Minibinder design against CDAN1-interacting nuclease 1

The target is isoform 2 of the vertebrate protein CDAN1-interacting nuclease 1, possibly just one domain of it.

Target sequence: MARIILERFLQGHEQTPPSKSVINSMLRDPSQIPDGVLANQVYQCIVNDCCYGPLVDCIKHAIGYEHEVLLRDLLLKKNLSFLDEDQLRAKGYDKTPDFILQVPVAVEGHIIHWIESKASFGDECSHHAYLHGQFWSYWNRFGPGLVIYWYGFIQELDCNRERGILLKASFPTDIVTLCHSTA

Starting binder: NSAMRAYNMLKSWIEQGPHPSVLRRLYRDFERELARAQRALAEAGDDEDVRARSRGMIALTRLLMSMIERALQ

Predicted starting complex, target first:
């Protein structure tokens, strides 16, 4: 609603097409809109359009949590030792992988220190945002890792394996443990 | 429309057969959102925009909770 009203106004001023970034900036702060009547209309639309976002977020978190529980169960079945989100949150981190392996493993010859669960499809836009907002931070702090997109991903996005980010669509079947006990 | 998105997301997820414990966790989250919206309505005074938004939130949250209740039967 608010975006449509704002886009229609900007088209009328022969600025076509307005950039998504400019429109997003005006939607976040209607005081940047030069016309006072339009600014108020956009503000009222924003206030009304935002009220159900918290419910959508609750549902997204529940779906994500279920897949994290699934991943936890799979790690336990493989006898892999890990720290989970609750343990990491106790340390005050606001950006942590879902699981950090206490002993790293190998998957397809790649060393994995952490595993992230995404209960979504890995498209280019989402994956780019996660790389820059989360995964490279995890790499820097914890080393190479694995990301599971449970609903699949665009194959070409798995282009950072040698840099330490491996993508999978399911829990890997070929995990190689690095502990060779002969006791 | 975020209302239709919430409804369709929950409907689709319930059809996949999620674990009841995760549905109960979500139900508790909806209880907190319902209480927040009810408090906002009670405190709105004559702010007609807040009242309308709060009533919409209450109605949608109750619908989503009833969907979970049916799924847990």
């Amino acid at each position: 609603m608010a975006r449509i009203i704002l886009e229609r106004f900007l088209q009328g001023h022969e600025q076509t097409p307005p950039s998504k970034s400019v429109i997003n900036s005006m939607l976040r702060d209607p005081s940047q809109i030069p016309d006072g009547v339009l600014a108020n209309q956009v503000y009222q639309c924003i206030v009304n359009d935002c009220c159900y976002g918290p419910l959508v977020d609750c549902i997204k978190h529940a779906i994500g949590y279920e897949h994290e529980v699934l991943l936890r169960d799979l790690l336990l079945k493989k006898n892999l030792s890990f720290l989970d989100e609750d343990q990491l949150r106790a340390k005050g981190y606001d950006k942590t992988p879902d699981f950090i392996l206490q002993v790293p493993v190998a998957v397809e010859g790649h060393i994995i220190h952490w595993i992230e669960s995404k209960a979504s499809f890995g498209d280019e836009c989402s994956h780019h945002a996660y790389l820059h907002g989360q995964f490279w931070s995890y790499w820097n702090r914890f080393g190479p890792g694995l990301v599971i997109y449970w609903y699949g991903f665009i194959q070409e996005l798995d282009c950072n394996r040698e840099r330490g980010i491996l993508l999978k669509a399911s829990f890997p079947t070929d995990i190689v443990t690095l502990c060779h006990s002969t006791a | 429309n975020s209302a239709m998105r919430a409804y369709n997301m929950l409907k689709s997820w319930i059809e996949q057969g999620p674990h009841p414990s995760v549905l109960r966790r979500l139900y508790r989250d909806f209880e907190r959102e319902l209480a927040r919206a009810q408090r906002a309505l009670a405190e709105a005074g004559d702010d007609e925009d807040v009242r309308a938004r709060s009533r919409g939130m209450i109605a949608l949250t109750r619908l989503l909770m009833s969907m979970i209740e049916r799924a847990l039967q």

The site is mostly helical. On the target, Tyr52, Leu55, Val56, Cys58, Ile59, Ala62 and Ile63 form a largely nonpolar strip that leads to Tyr65, Glu66, Val69 and Asp73. The binder is a 73-residue protein that meets this surface with three helices. All structures and effects here come from computation, not from experiment. Each candidate is built on the baseline, the best design so far, and compared with it.

Once tryptophan 13 to phenylalanine is made in the first helix, the predicted interaction with the target is strengthened. Both rings lie against the target's Ala62, Ile63 and Glu66. Tryptophan's hydrogen bond to Glu66 goes, as does one from binder Gln16 to target Tyr151, but the binder's Met4, Pro18 and Thr61 gain contacts with the target's Met1, Glu66 and Leu55, respectively. The smaller ring may let the whole binder settle more snugly. This candidate becomes the baseline.

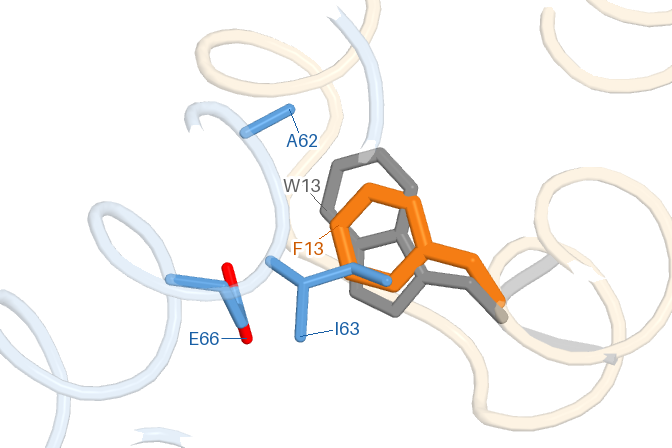
Tryptophan 13 to phenylalanine beside target Ala62, Ile63 and Glu66, with the old side chain in gray, the new one in orange and target residues in blue. These views use one predicted model apiece and draw its polar contacts as dashes; the text counts only contacts that most of the models share.

The alanine 52 to valine variant is predicted to engage the target about as strongly as the baseline does. Either side chain, on the third helix, only grazes the target's Asn48, so the added bulk has little to rest on. Alanine stays.

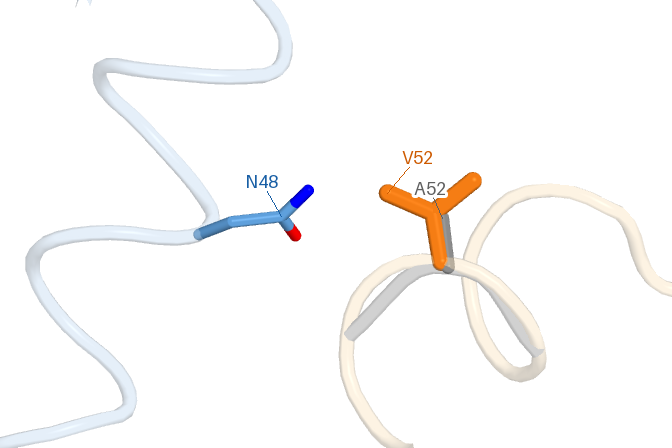
Alanine 52 to valine near target Asn48.

The model says leucine 26 to valine, in the second helix, weakens the interface. Leucine reaches the target's Cys58, Ile59 and Ala62, whereas the shorter valine misses Ile59. Binder Leu10 picks up that contact, but valine probably fills this nonpolar patch less well. Leucine is kept.

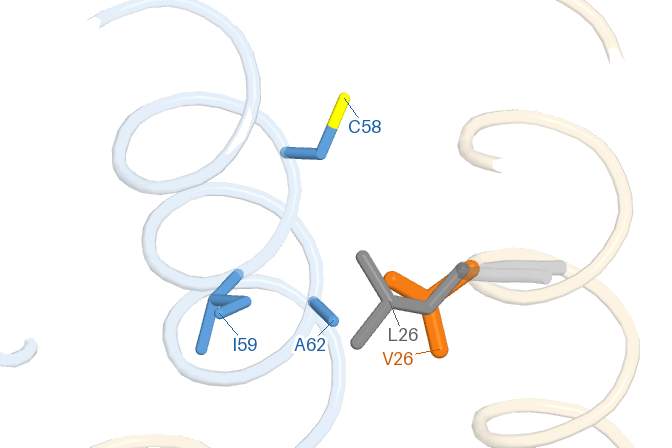
Leucine 26 to valine against target Cys58, Ile59 and Ala62.

Methionine 57 to phenylalanine probably makes no difference to predicted binding. The ring keeps this third-helix position's contacts with the target's Tyr52 and Leu55 and adds Pro54, while binder Ser2 gains a contact with target Asp49. Either large nonpolar side chain seems adequate, and methionine remains.

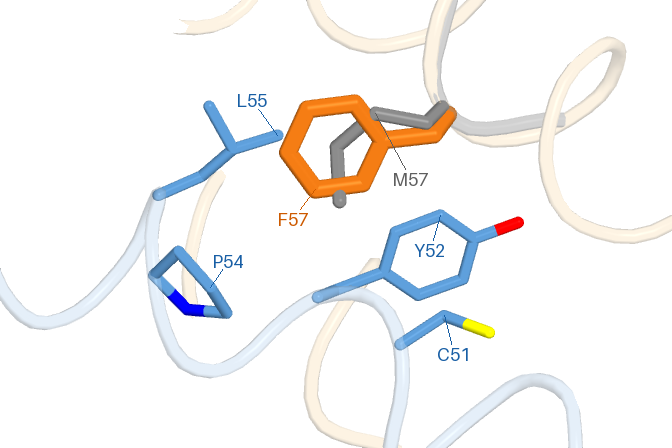
Methionine 57 to phenylalanine among target Cys51, Tyr52, Pro54 and Leu55.

Assuming the binder acquires tyrosine 7 to asparagine and phenylalanine 13 to lysine, the complex is expected to be far less stable. In the baseline, Tyr7 rests on the target's Ile4, and Phe13 on its Ala62, Ile63 and Glu66. The model cannot place this variant reliably, so its contacts are unknown. Putting a charge on a mostly nonpolar patch is a plausible cause, even with Glu66 nearby, but the two changes are not separated here. Neither is kept.

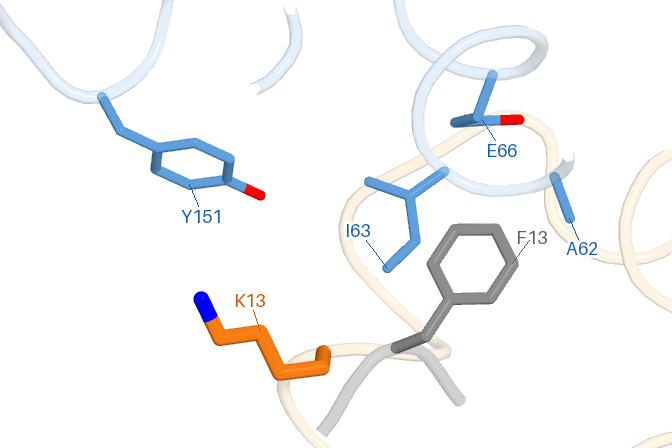
Phenylalanine 13 to lysine, laid onto the baseline's pose, with target Ala62, Ile63, Glu66 and Tyr151.

Once phenylalanine 30 to valine is made, the modelled interaction is about the same as in the baseline. From the second helix, phenylalanine covers the target's Leu55, Cys58 and Ile59, while valine only brushes the first two. The contacts do not explain why this loss costs so little. Phenylalanine stays.

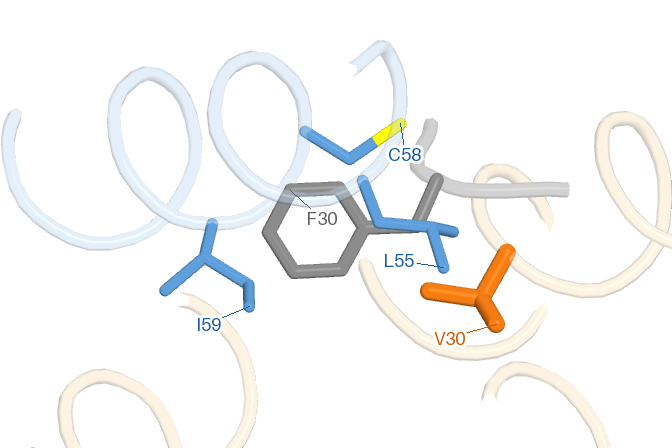
Phenylalanine 30 to valine near target Leu55, Cys58 and Ile59.

The serine 66 to glutamine variant is computed to engage the target about as strongly as the baseline. Neither polar side chain makes lasting contact with the target from this point on the third helix, and the change is dropped.

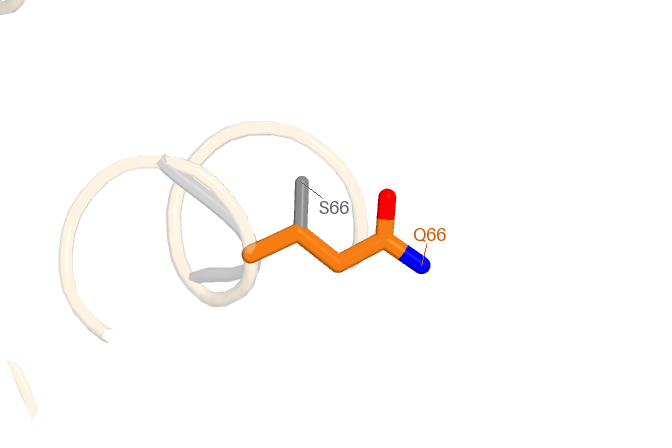
Serine 66 to glutamine, with no target residue close enough to draw.

According to the model, alanine 59 to valine leaves the interface intact. This third-helix position also stays clear of the target before and after, so the extra nonpolar surface finds no partner there. Alanine is retained.

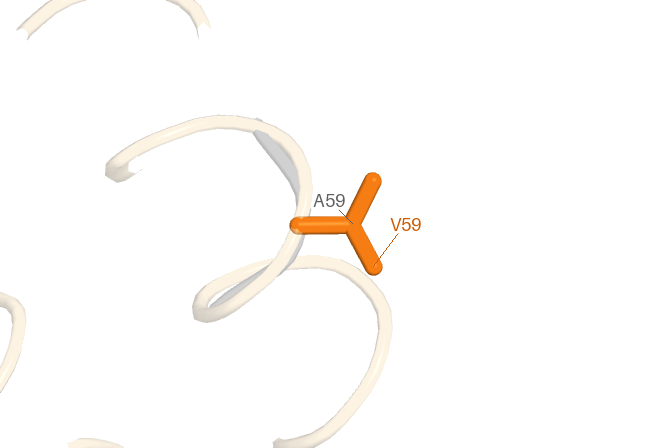
Alanine 59 to valine, with no target residue within drawing range.

Arginine 5 to tyrosine together with tyrosine 7 to asparagine, both in the first helix, probably leaves predicted binding unchanged. Tyr5 keeps the contact with the target's Val56 and removes a positive charge near its Lys60, while Asn7 loses touch with its Ile4. Binder Met9 gains target Ile63, and binder Gln16 again hydrogen-bonds to target Tyr151. Gains and losses may cancel, and the pair is not adopted. Since Asn7 is tolerated here, Lys13 is the likelier cause of the earlier large drop.

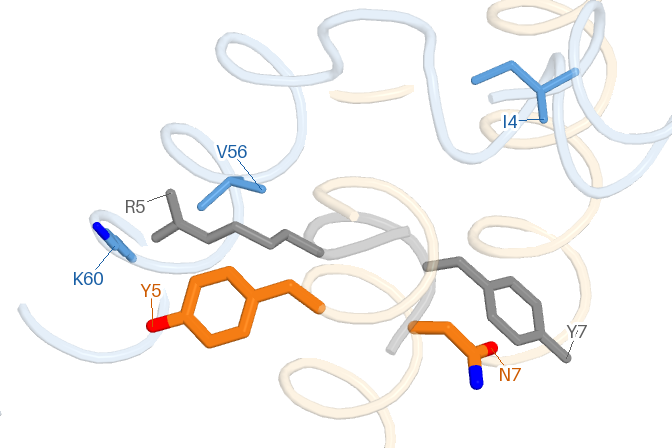
Arginine 5 to tyrosine and tyrosine 7 to asparagine, with target Ile4, Val56 and Lys60.

Assuming the binder acquires arginine 25 to tyrosine, the complex is predicted to be about as stable as before. Like arginine, the new second-helix residue lies against the target's Tyr65, and it also touches and hydrogen-bonds to the target's His61. These additions bring no clear benefit, so arginine remains.

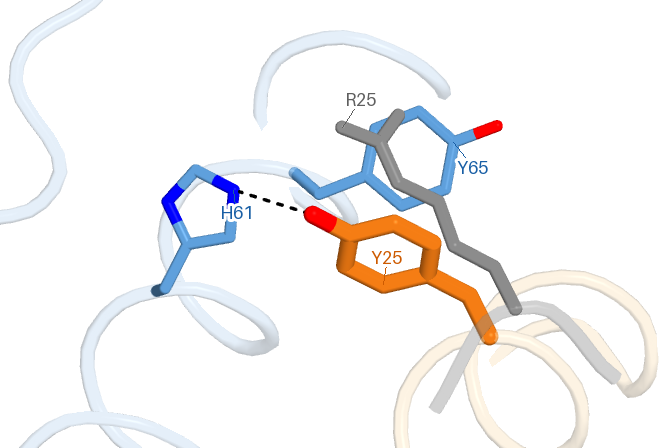
Arginine 25 to tyrosine beside target His61 and Tyr65.

Once leucine 26 to aspartate and phenylalanine 30 to methionine are made, the predicted interaction is severely undermined. The original pair covers the target's Leu55, Cys58, Ile59 and Ala62, and the variant has no dependable modelled position. Burying aspartate's charge among nonpolar residues would be costly, and position 30 tolerates valine, so Asp26 is the main suspect, although neither change is tested alone. Both are discarded.

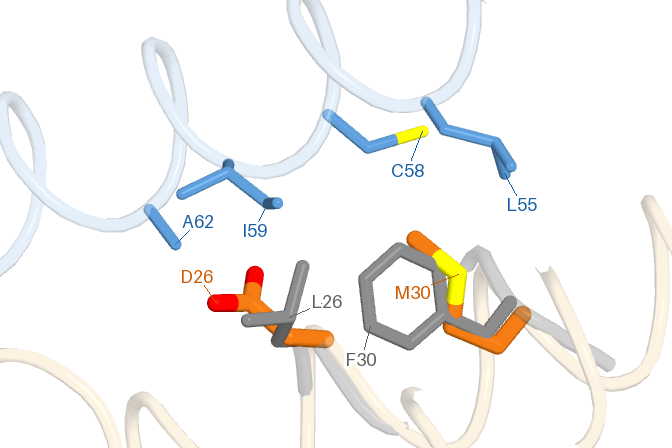
Leucine 26 to aspartate and phenylalanine 30 to methionine, laid onto the baseline's pose, with target Leu55, Cys58, Ile59 and Ala62.

The variant with histidine 19 to arginine and serine 21 to phenylalanine is predicted to engage the target more strongly than the baseline does. In the loop after the first helix, Arg19 keeps histidine's backbone hydrogen bond to the target's Glu66. It also lies along Glu66 and Val69 and forms salt bridges with Glu66 and Asp73. On the second helix, Phe21 covers the target's Tyr65 and Val69, where serine made no lasting contact. Binder Gln16 and Arg25 gain hydrogen bonds to target Tyr151 and Tyr65, respectively. Charge pairing and new nonpolar contact could each help, and their shares are unknown. Both changes enter the baseline.

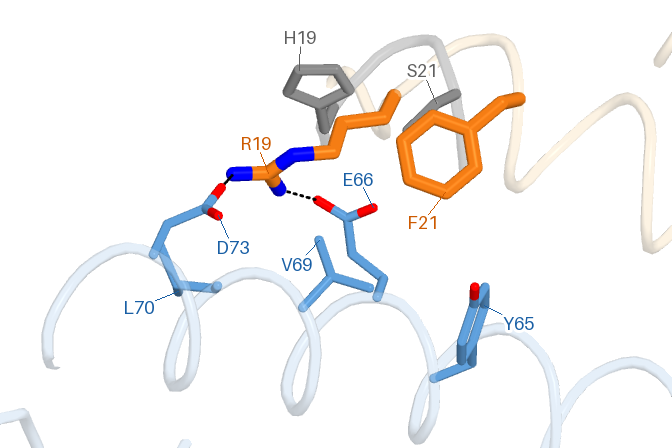
Histidine 19 to arginine and serine 21 to phenylalanine, with target Tyr65, Glu66, Val69, Leu70 and Asp73.

The model says glutamine 16 to threonine, late in the first helix, leaves the interface about as strong as it was. The shorter threonine loses the hydrogen bond to the target's Tyr151. That bond comes and goes among candidates and seems to contribute little. Glutamine stays.

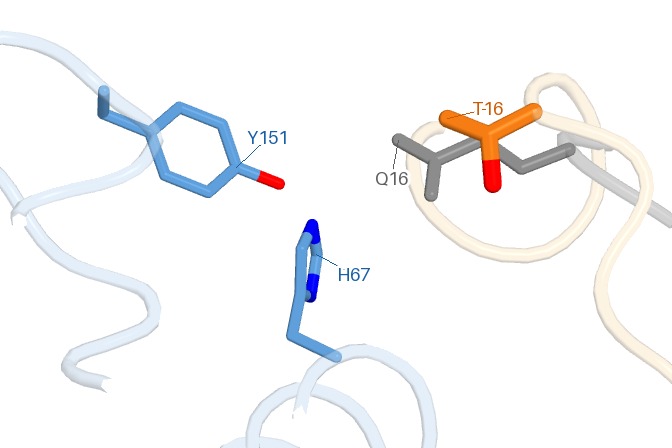
Glutamine 16 to threonine near target His67 and Tyr151.

Proline 18 to phenylalanine combined with arginine 53 to glutamine probably impairs predicted binding. In the loop, proline sits against the target's Glu66, which phenylalanine hardly reaches. On the third helix, Gln53 trades arginine's contact with target Cys50 for Asn48 and Cys51, hydrogen-bonding to Asn48. The binder's first two residues also gain contacts with target Asp49. Losing proline's rigidity may unsettle the loop that carries Arg19, but either change could be responsible. Neither is kept.

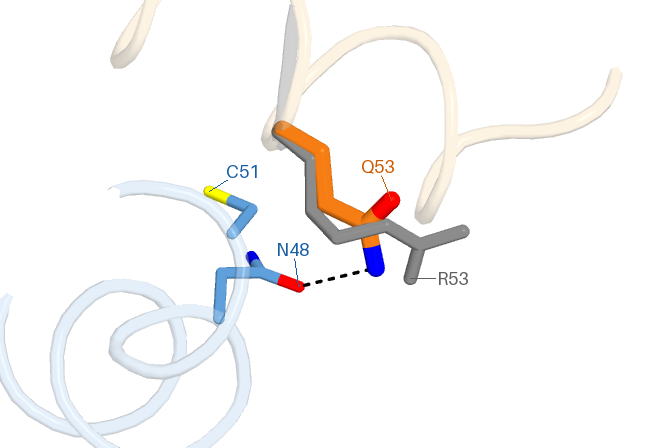
Arginine 53 to glutamine beside target Asn48 and Cys51.

Assuming the binder acquires leucine 26 to histidine and glutamate 33 to threonine, both in the second helix, the modelled complex is less stable. His26 touches the target's Cys58, Ile59 and Ala62, whereas leucine in the current baseline touches only Cys58 and Ala62. Thr33 mostly loses glutamate's contact with target Leu55, and binder Val22 and Thr61 part from target Ala62 and Leu55, respectively. A polar ring may suit this patch poorly despite its reach, though Thr33 could share the blame. The baseline stands.

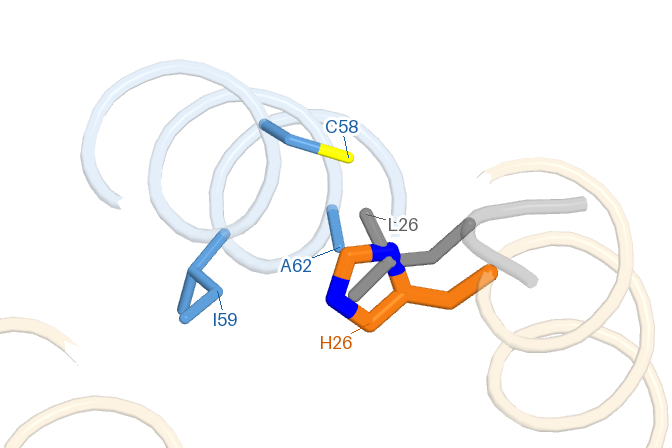
Leucine 26 to histidine against target Cys58, Ile59 and Ala62.

Once arginine 25 to asparagine is made, the predicted interaction is essentially preserved. Asparagine gives up the hydrogen bond to the target's Tyr65 and scarcely touches the ring. Some distance away, binder Ser2 and Ala3 gain hydrogen bonds to target Asp49. The change is not carried forward.

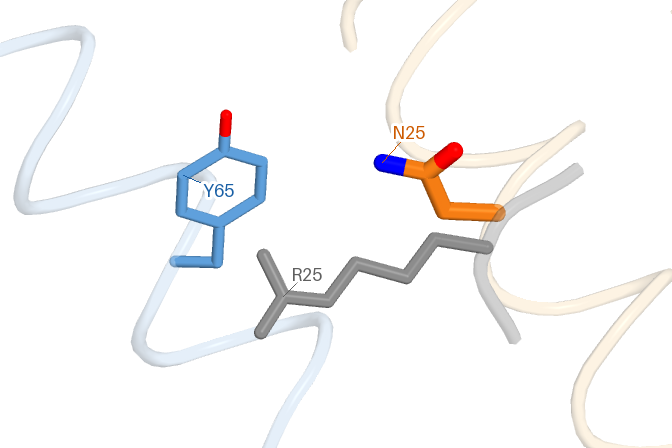
Arginine 25 to asparagine near target Tyr65.

The arginine 25 to leucine variant is expected to engage the target about as strongly as the baseline. Leucine rests on the target's Tyr65 but cannot hydrogen-bond to it. With tyrosine and asparagine also tolerated, this position appears to have little chemical preference. Arginine is retained.

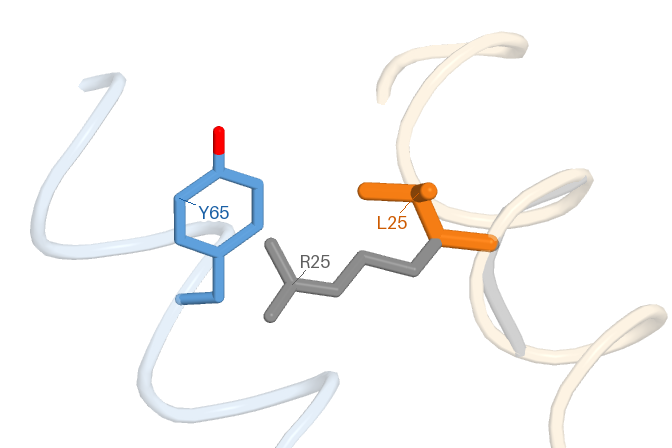
Arginine 25 to leucine near target Tyr65.

The model says arginine 55 to histidine with leucine 60 to isoleucine, both in the third helix, leaves the interface intact. His55 gives up arginine's contact with the target's Gln44 and only skims its Asn40 and Gln41. Ile60 keeps leucine's contacts with the target's Tyr52 and Leu55, as suits a similar nonpolar side chain. Neither change is adopted.

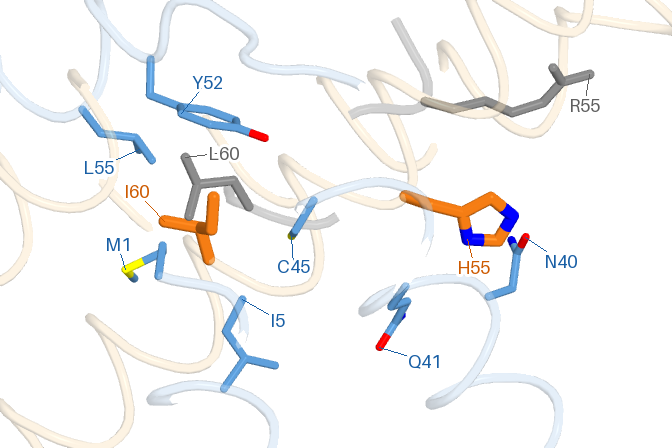
Leucine 60 to isoleucine and arginine 55 to histidine, with target Met1, Ile5, Asn40, Gln41, Cys45, Tyr52 and Leu55.

The best design carries tryptophan 13 to phenylalanine, histidine 19 to arginine and serine 21 to phenylalanine. It is predicted to bind far better than the starting binder, and its interface is modelled with confidence.

Final binder: NSAMRAYNMLKSFIEQGPRPFVLRRLYRDFERELARAQRALAEAGDDEDVRARSRGMIALTRLLMSMIERALQ

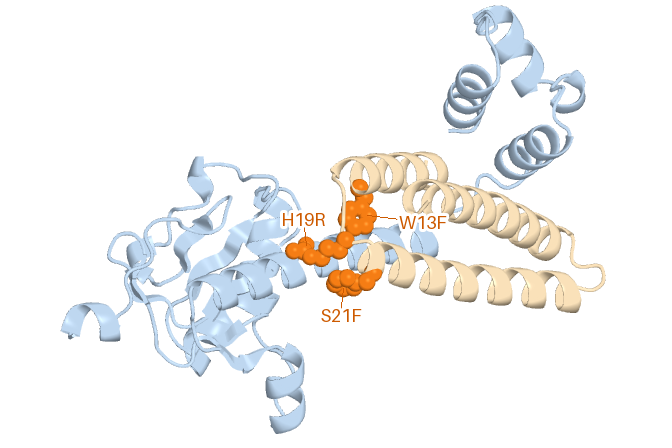
The final complex, with the target in pale blue, the binder in pale orange and side chains that differ from the start as orange spheres.

The predictions favor a binder that covers the target's nonpolar strip with well-fitted nonpolar side chains. Position 13 does best with phenylalanine against the target's Ala62, Ile63 and Glu66, and position 26 with leucine against its Cys58 and Ala62. Binder Met9, Phe30, Met57 and Leu60 extend this cover, and positions 30, 57 and 60 each accept another nonpolar residue. Beyond the strip, the predictions favor the pairing of a long positive side chain at 19, reaching the target's Glu66 and Asp73, with an aromatic one at 21, over its Tyr65 and Val69.

The predictions argue against shortening Leu26 and, less directly because those changes come in pairs, against a charge at 13, a charged or polar residue at 26, or replacing Pro18. Binder positions 16, 25, 52, 59 and 66 tolerate the changes tried but gain nothing from them, and an extra hydrogen bond at the rim does not by itself signal stronger predicted binding.